Substitutions in a nanobody designed against a DUF4268 protein

The target is a DUF4268 domain-containing protein from Bacillota.

Target sequence: MFFRKKADEEMLKFFWAWFEQNEEWIIATSKTDRMAVVNAVDEKLSPAFACYHVEIEFQLGYNDGHGEFFFFDLNKRALRKDAEKLASLMPAKLQQNWTFIIEH

Starting nanobody, numbered sequentially along its chain: QVKLEESGGGLVQAGRSLRLSCAASEHVLGFFNMGWFRQAPGKERESVAVIRSDDGSTSYADSVKGRFTISRDNAKKTLYLQMNSLKPEDTAVYYCAALLERRNRPVSWGQGTQVTVSS

Predicted starting complex, target first:
Amino acid sequence: MFFRKKADEEMLKFFWAWFEQNEEWIIATSKTDRMAVVNAVDEKLSPAFACYHVEIEFQLGYNDGHGEFFFFDLNKRALRKDAEKLASLMPAKLQQNWTFIIEH
Amino acid sequence: QVKLEESGGGLVQAGRSLRLSCAASEHVLGFFNMGWFRQAPGKERESVAVIRSDDGSTSYADSVKGRFTISRDNAKKTLYLQMNSLKPEDTAVYYCAALLERRNRPVSWGQGTQVTVSS
């Protein structure tokens, strides 16, 4: 039996803690330099997916008082499962302002 | 979820005009670069026009430059492609796409709308 690759759950939790702690900056900066936000998110999130040896693909934005985080599973079942895990770890407080969306 | 739906395709005589529309789900036009692509039978899908979400700047394939115009209406959540001076070689299925800002990489597609230009 081979162990499938999995995202590092503790790093996923650390990512959400960082996101929550920096939410004000993320929202404000998304209006003027969304690319800076994308790069910061990549820096904090990508290490959790290092076992895949692929770039994770995502996009986020904040408009009309609500944020959307799009995670693209690249049509890979294992990556989709890890995206679902990432979504399940999203703090309830963040869910008030953000919708996490898993795309193919 | 990113959802894109094209409309406005059809049969048109060479030299005439056609306007394609793409209805996009909430906020998509603001968060993604957007593009029109086309695929003729037996050919690879090719980029036709792109509009950037950040500053609205546009780019076009050489084959359509000066004839086609990409535009958007964020309030209506709609992307447009105005196609003037149509030629038989413009015959293709036209697709709306959402592109990652980082690389203009297509990550979501509409179902396509057929454009047929008769001579």

Every structure and every change in binding here is a prediction, not a measurement.

Round 1 introduces S53L, E101N and R102E together, and the predicted verdict is impaired binding. In the starting binder, Ser53 of CDR2 hydrogen-bonds to target Arg34, while Glu101 and Arg102 of CDR3 form salt bridges with target Arg34 and Asp42, respectively. The variant cannot be placed reliably on the target. Lost polar pairing is a plausible cause, but no single substitution can be blamed.

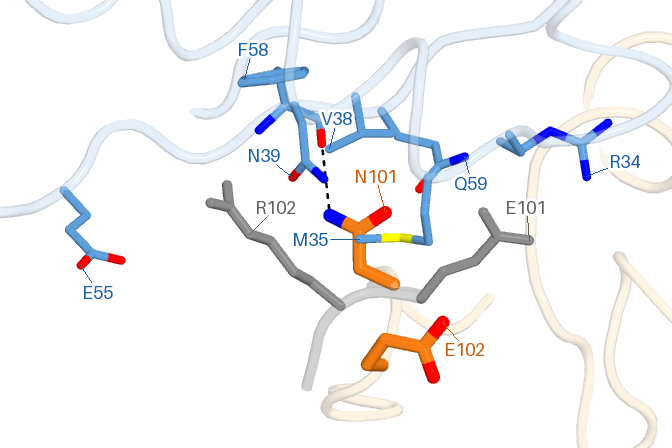
R102E and E101N near target Arg34, Met35 and Glu55, with old side chains gray, new ones orange and target residues blue. In every panel, a dashed line is a polar contact in that particular model; some don't hold up in repeat predictions, and the text doesn't count them.

In round 2, the binder bearing F31Y, L100H and V107P is predicted to stick far worse than the starting design, which remains the current lead. Binder Phe31, in CDR1, lies over a target patch that includes Gly61, Asn63 and Phe70, while Leu100 and Val107 of CDR3 touch target Glu57 and Phe72, respectively. The variant has no dependable modelled position, so we cannot tell which contact suffers.

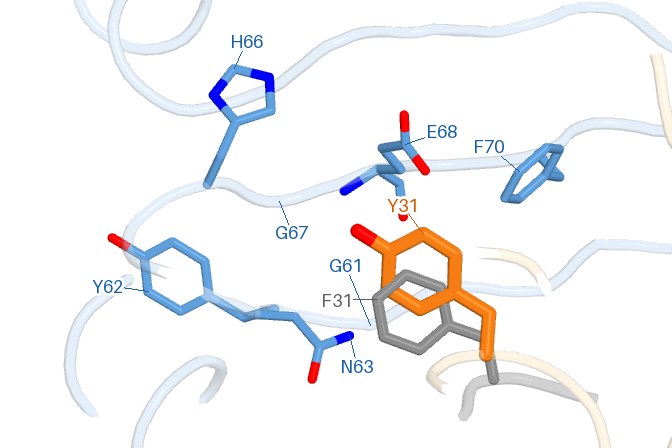
F31Y beside target Gly61, Tyr62, Asn63 and Phe70.

Carrying F32L in round 3, the binder is impaired in predicted binding relative to the current lead. Its Phe32, in CDR1, rests against target strand residues Gln59, Phe70 and Phe72. With leucine the binding arrangement becomes uncertain, suggesting that hydrophobicity alone does not replace a flat ring on this largely aromatic patch.

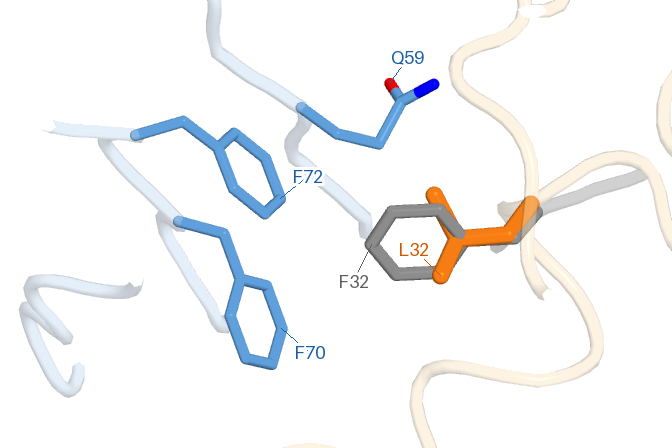
F32L with target Gln59, Phe70 and Phe72.

The substitution in round 4 is R102Y, and the computed verdict is neutral for binding. Binder Arg102 touches target Met35 and pairs with Asp42. Tyrosine gives up the salt bridge but lies against target Met35 and Val38 and hydrogen-bonds to the backbone of Phe58. The new contacts seem to offset the loss, and arginine stays.

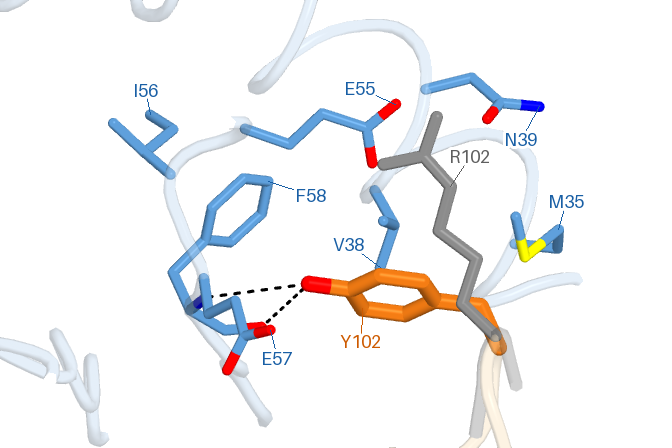
R102Y among target Met35, Val38 and Phe58.

With F32W in round 5, the design is predicted to rank below the current lead as a binder. Tryptophan still meets target Gln59 and Phe70 but loses Phe72. The backbone hydrogen bonds from binder Val2 to target Glu103 and from binder Gly30 to target Arg34 also disappear, so the larger ring may shift how the nanobody sits.

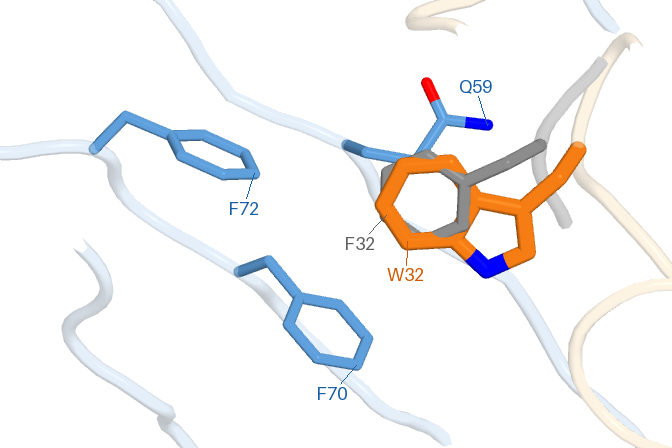
F32W with target Gln59, Phe70 and Phe72.

If R105N is introduced, as in round 6, the prediction is a large improvement in binding. Binder Arg105, in CDR3, lies against target Glu57 in a salt bridge, and asparagine replaces this with a hydrogen bond. Binder Glu101 gains packing and a hydrogen bond with target Gln59, and binder Arg102 settles against target Asp42, although CDR1 loses some packing. Perhaps a side chain less bulky than arginine lets CDR3 seat better. This variant becomes the current lead.

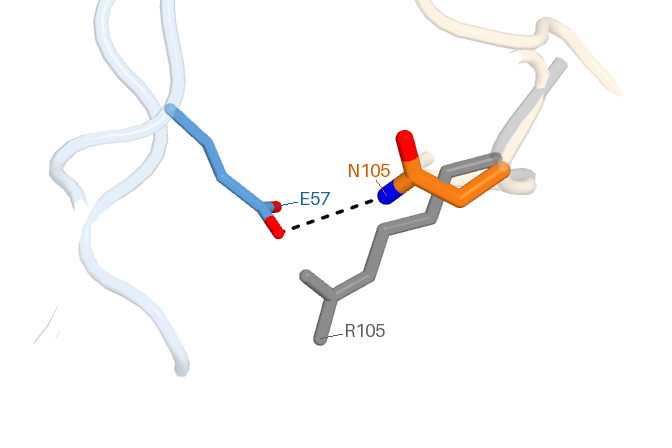
R105N next to target Glu57.

In round 7, the binder bearing F31T, R102D and R103N is expected to stick far worse than the current lead. The substitutions remove the ring covering target Gly61, Tyr62 and Asn63, along with the arginines paired with target Asp42 and Glu55. No trustworthy complex emerges. Placing aspartate near these target acids could cause repulsion, though this round does not isolate that effect.

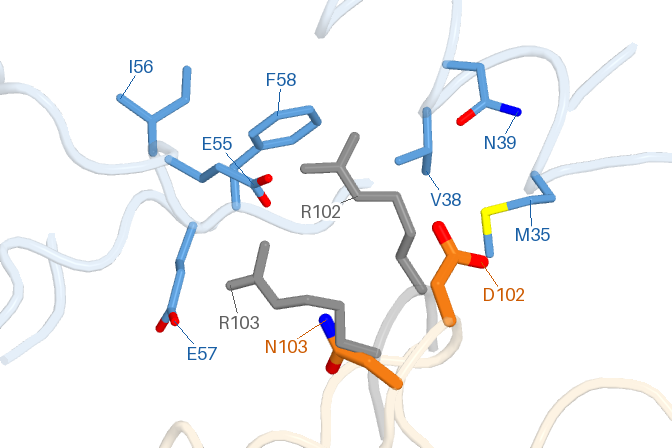
R102D and R103N, with the variant laid onto the earlier design's pose, near target Met35, Val38 and Glu55.

Carrying G30L in round 8, the binder is improved in predicted binding over the current lead. Its Gly30, in CDR1, offers only a backbone hydrogen bond to target Arg34. Leucine keeps that bond and adds packing against target Asn63, which probably accounts for the gain. The current lead now carries G30L and R105N.

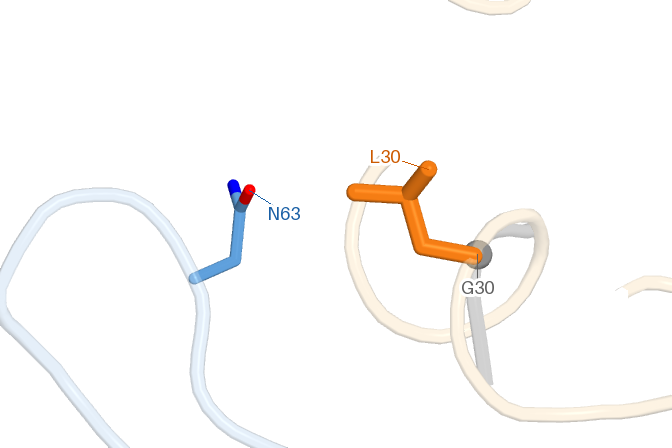
G30L next to target Asn63.

The substitution in round 9 is L100F, and the computed verdict is strongly destabilizing for binding. Phenylalanine touches target Glu57 and Phe72 just as leucine does, so the local contacts do not explain the drop. Farther away, binder framework residue Val2 loses its hold on target Phe70 and Glu103. Other contacts form, but the extra bulk may displace this edge of the interface.

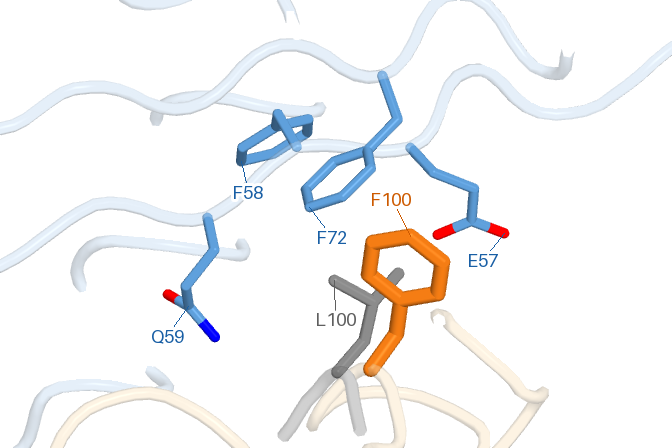
L100F with target Glu57, Phe58, Gln59 and Phe72.

With D54S in round 10, the design is expected to rank alongside the current lead as a binder. Its Asp54, in CDR2, has no steady partner, and serine only grazes target Arg34. Binder Glu101 loses its salt bridge to that arginine, while binder Phe31 gains a backbone hydrogen bond to it. The changes appear to balance, and D54S is not kept.

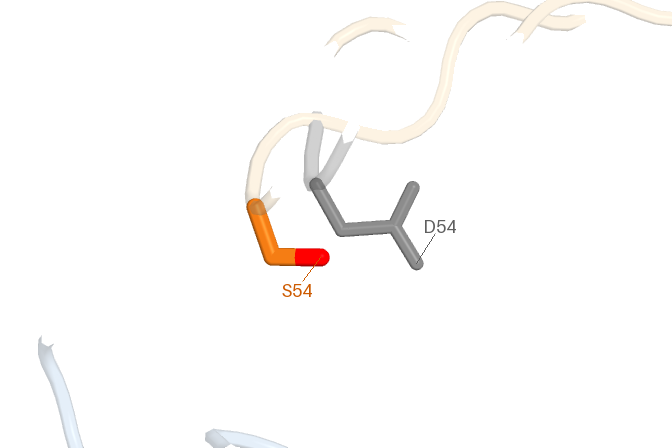
D54S, with no target residue close enough to be drawn.

If F31T is introduced alone, as in round 11, predicted binding is essentially unchanged. Binder Phe31 covers target Gly61, Tyr62 and Asn63. Threonine instead touches target Leu60 and Phe70, hydrogen-bonds to Asn63, and makes backbone hydrogen bonds to Arg34 and Gln59. It is not kept, but the ring seems dispensable. This points toward the arginine substitutions as the trouble in round 7, although that variant lacked G30L.

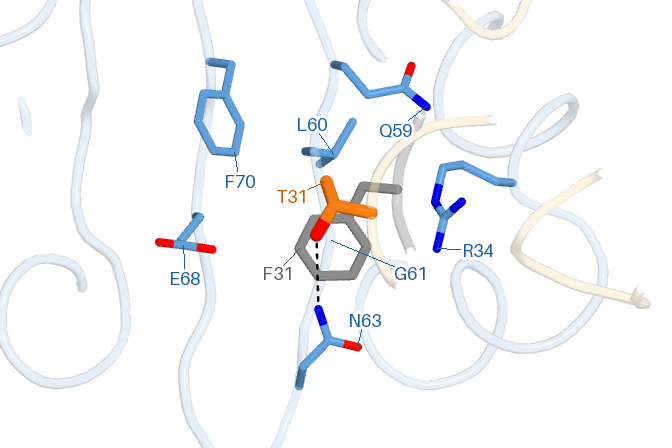
F31T among target Arg34, Gln59, Leu60, Asn63 and Phe70.

In round 12, the binder bearing F32Y is predicted to hold the target far more weakly than the current lead does. Tyrosine adds only a hydroxyl to the ring that meets target Gln59, Phe70 and Phe72, yet the complex can no longer be modelled with confidence. The hydroxyl may find neither room nor a suitable partner.

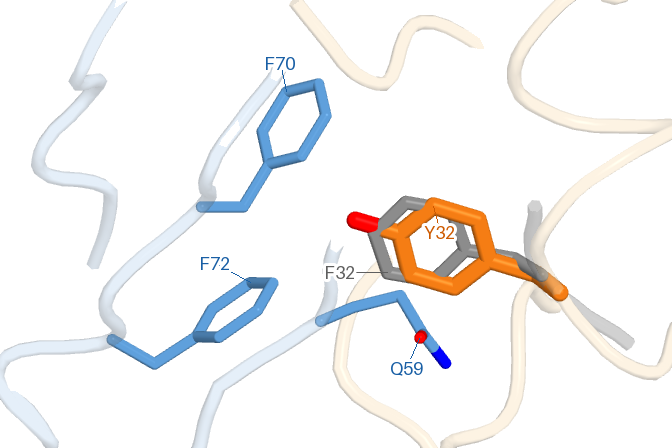
F32Y with target Gln59, Phe70 and Phe72.

Carrying F32H in round 13, the binder is greatly impaired in predicted binding relative to the current lead. Histidine offers the same target patch a smaller, more polar ring, and the binder's placement is again uncertain. Together, the substitutions at this position suggest that both the shape and the nonpolar character of phenylalanine matter.

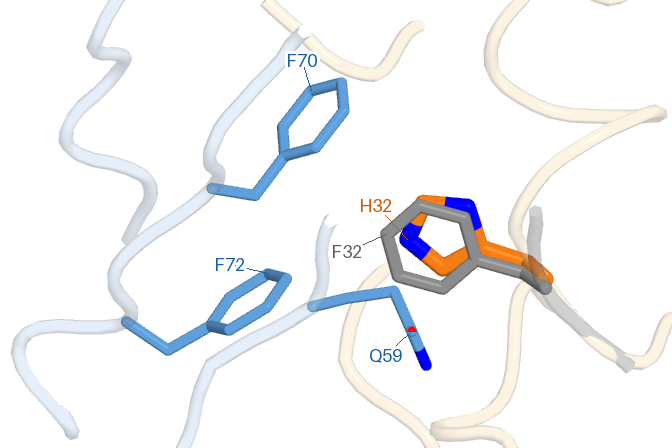
F32H with target Gln59, Phe70 and Phe72.

The substitution in round 14 is S53G, and the computed effect on binding is neutral. Binder Ser53 hydrogen-bonds to target Arg34, which glycine hardly reaches, and binder Arg103 gains a salt bridge with target Glu57. The serine's bond seems either minor or compensated. The current lead stays.

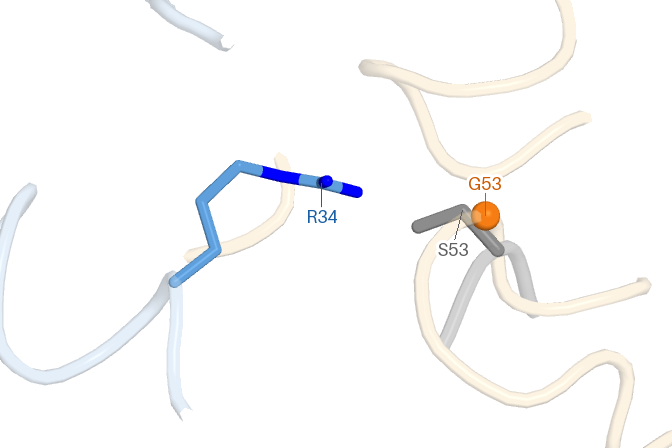
S53G next to target Arg34.

With L100S in round 15, the design ranks level with the current lead in predicted binding. Leucine's packing against target Glu57 and Phe72 gives way to a hydrogen bond from serine to Glu57. Compared with round 9, this suggests that the position accepts a smaller side chain more readily than a larger one. Leucine is retained.

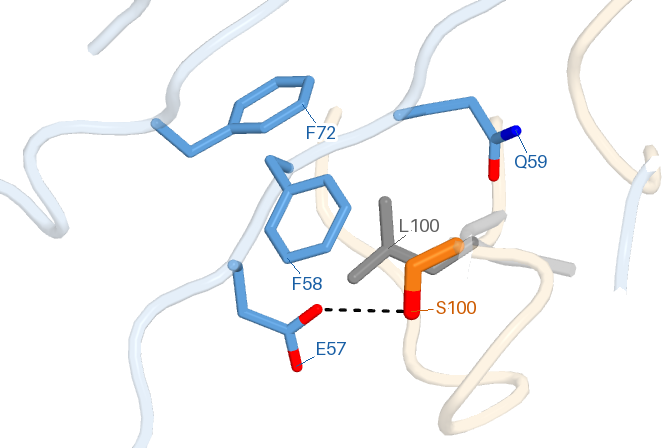
L100S with target Glu57, Phe58, Gln59 and Phe72.

If L30D, F31I and N105K are introduced together, as in round 16, the predicted verdict is improved binding. Binder Asp30 keeps leucine's backbone bond to target Arg34 and its contact with Asn63. Binder Ile31 leaves target Tyr62 and Asn63, keeps Gly61, reaches Leu60, Glu68 and Phe70, and makes backbone hydrogen bonds to Arg34 and Gln59. Binder Lys105 exchanges the hydrogen bond to target Glu57 for packing and a salt bridge, so round 6 should not be read as a rule against positive charge. No one substitution can take the credit, and all three are carried forward.

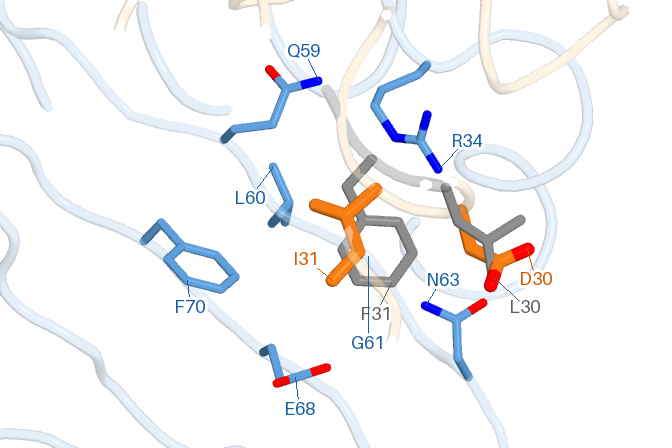
F31I and L30D among target Arg34, Gln59, Leu60, Asn63 and Phe70.

The best design overall is that of round 16. It differs from the start by G30D, F31I and R105K, is predicted to bind far better, and has a confidently modelled interface.

Final sequence: QVKLEESGGGLVQAGRSLRLSCAASEHVLDIFNMGWFRQAPGKERESVAVIRSDDGSTSYADSVKGRFTISRDNAKKTLYLQMNSLKPEDTAVYYCAALLERRNKPVSWGQGTQVTVSS

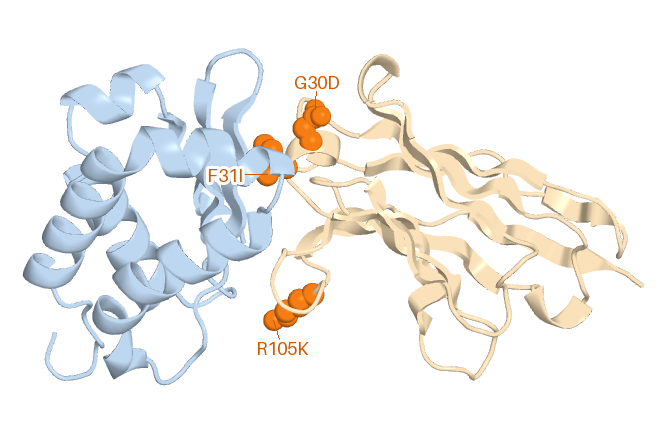
The whole final complex, with the target pale blue, the binder pale orange and side chains that differ from the start as orange spheres.

What does this target want from a binder? Most clearly, the predictions favor phenylalanine at binder position 32, against target Gln59, Phe70 and Phe72, and disfavor leucine, tryptophan and especially tyrosine and histidine. The neighboring positions are more permissive. Binder position 30 appears to benefit from a side chain that reaches target Asn63, and position 31 accepts beta-branched threonine or isoleucine, with backbone bonds to target Arg34 and Gln59.

In CDR3, the predictions favor partners for target Asp42, Glu55 and Glu57. The best design supplies Arg102, Arg103 and Lys105, though tyrosine serves about as well as arginine at 102, and asparagine does far better than arginine at 105. Binder position 100 suits leucine or serine, while phenylalanine is best avoided. Acidic residues at 102 also look unfavorable, with the caution that they appear only in combination with other substitutions.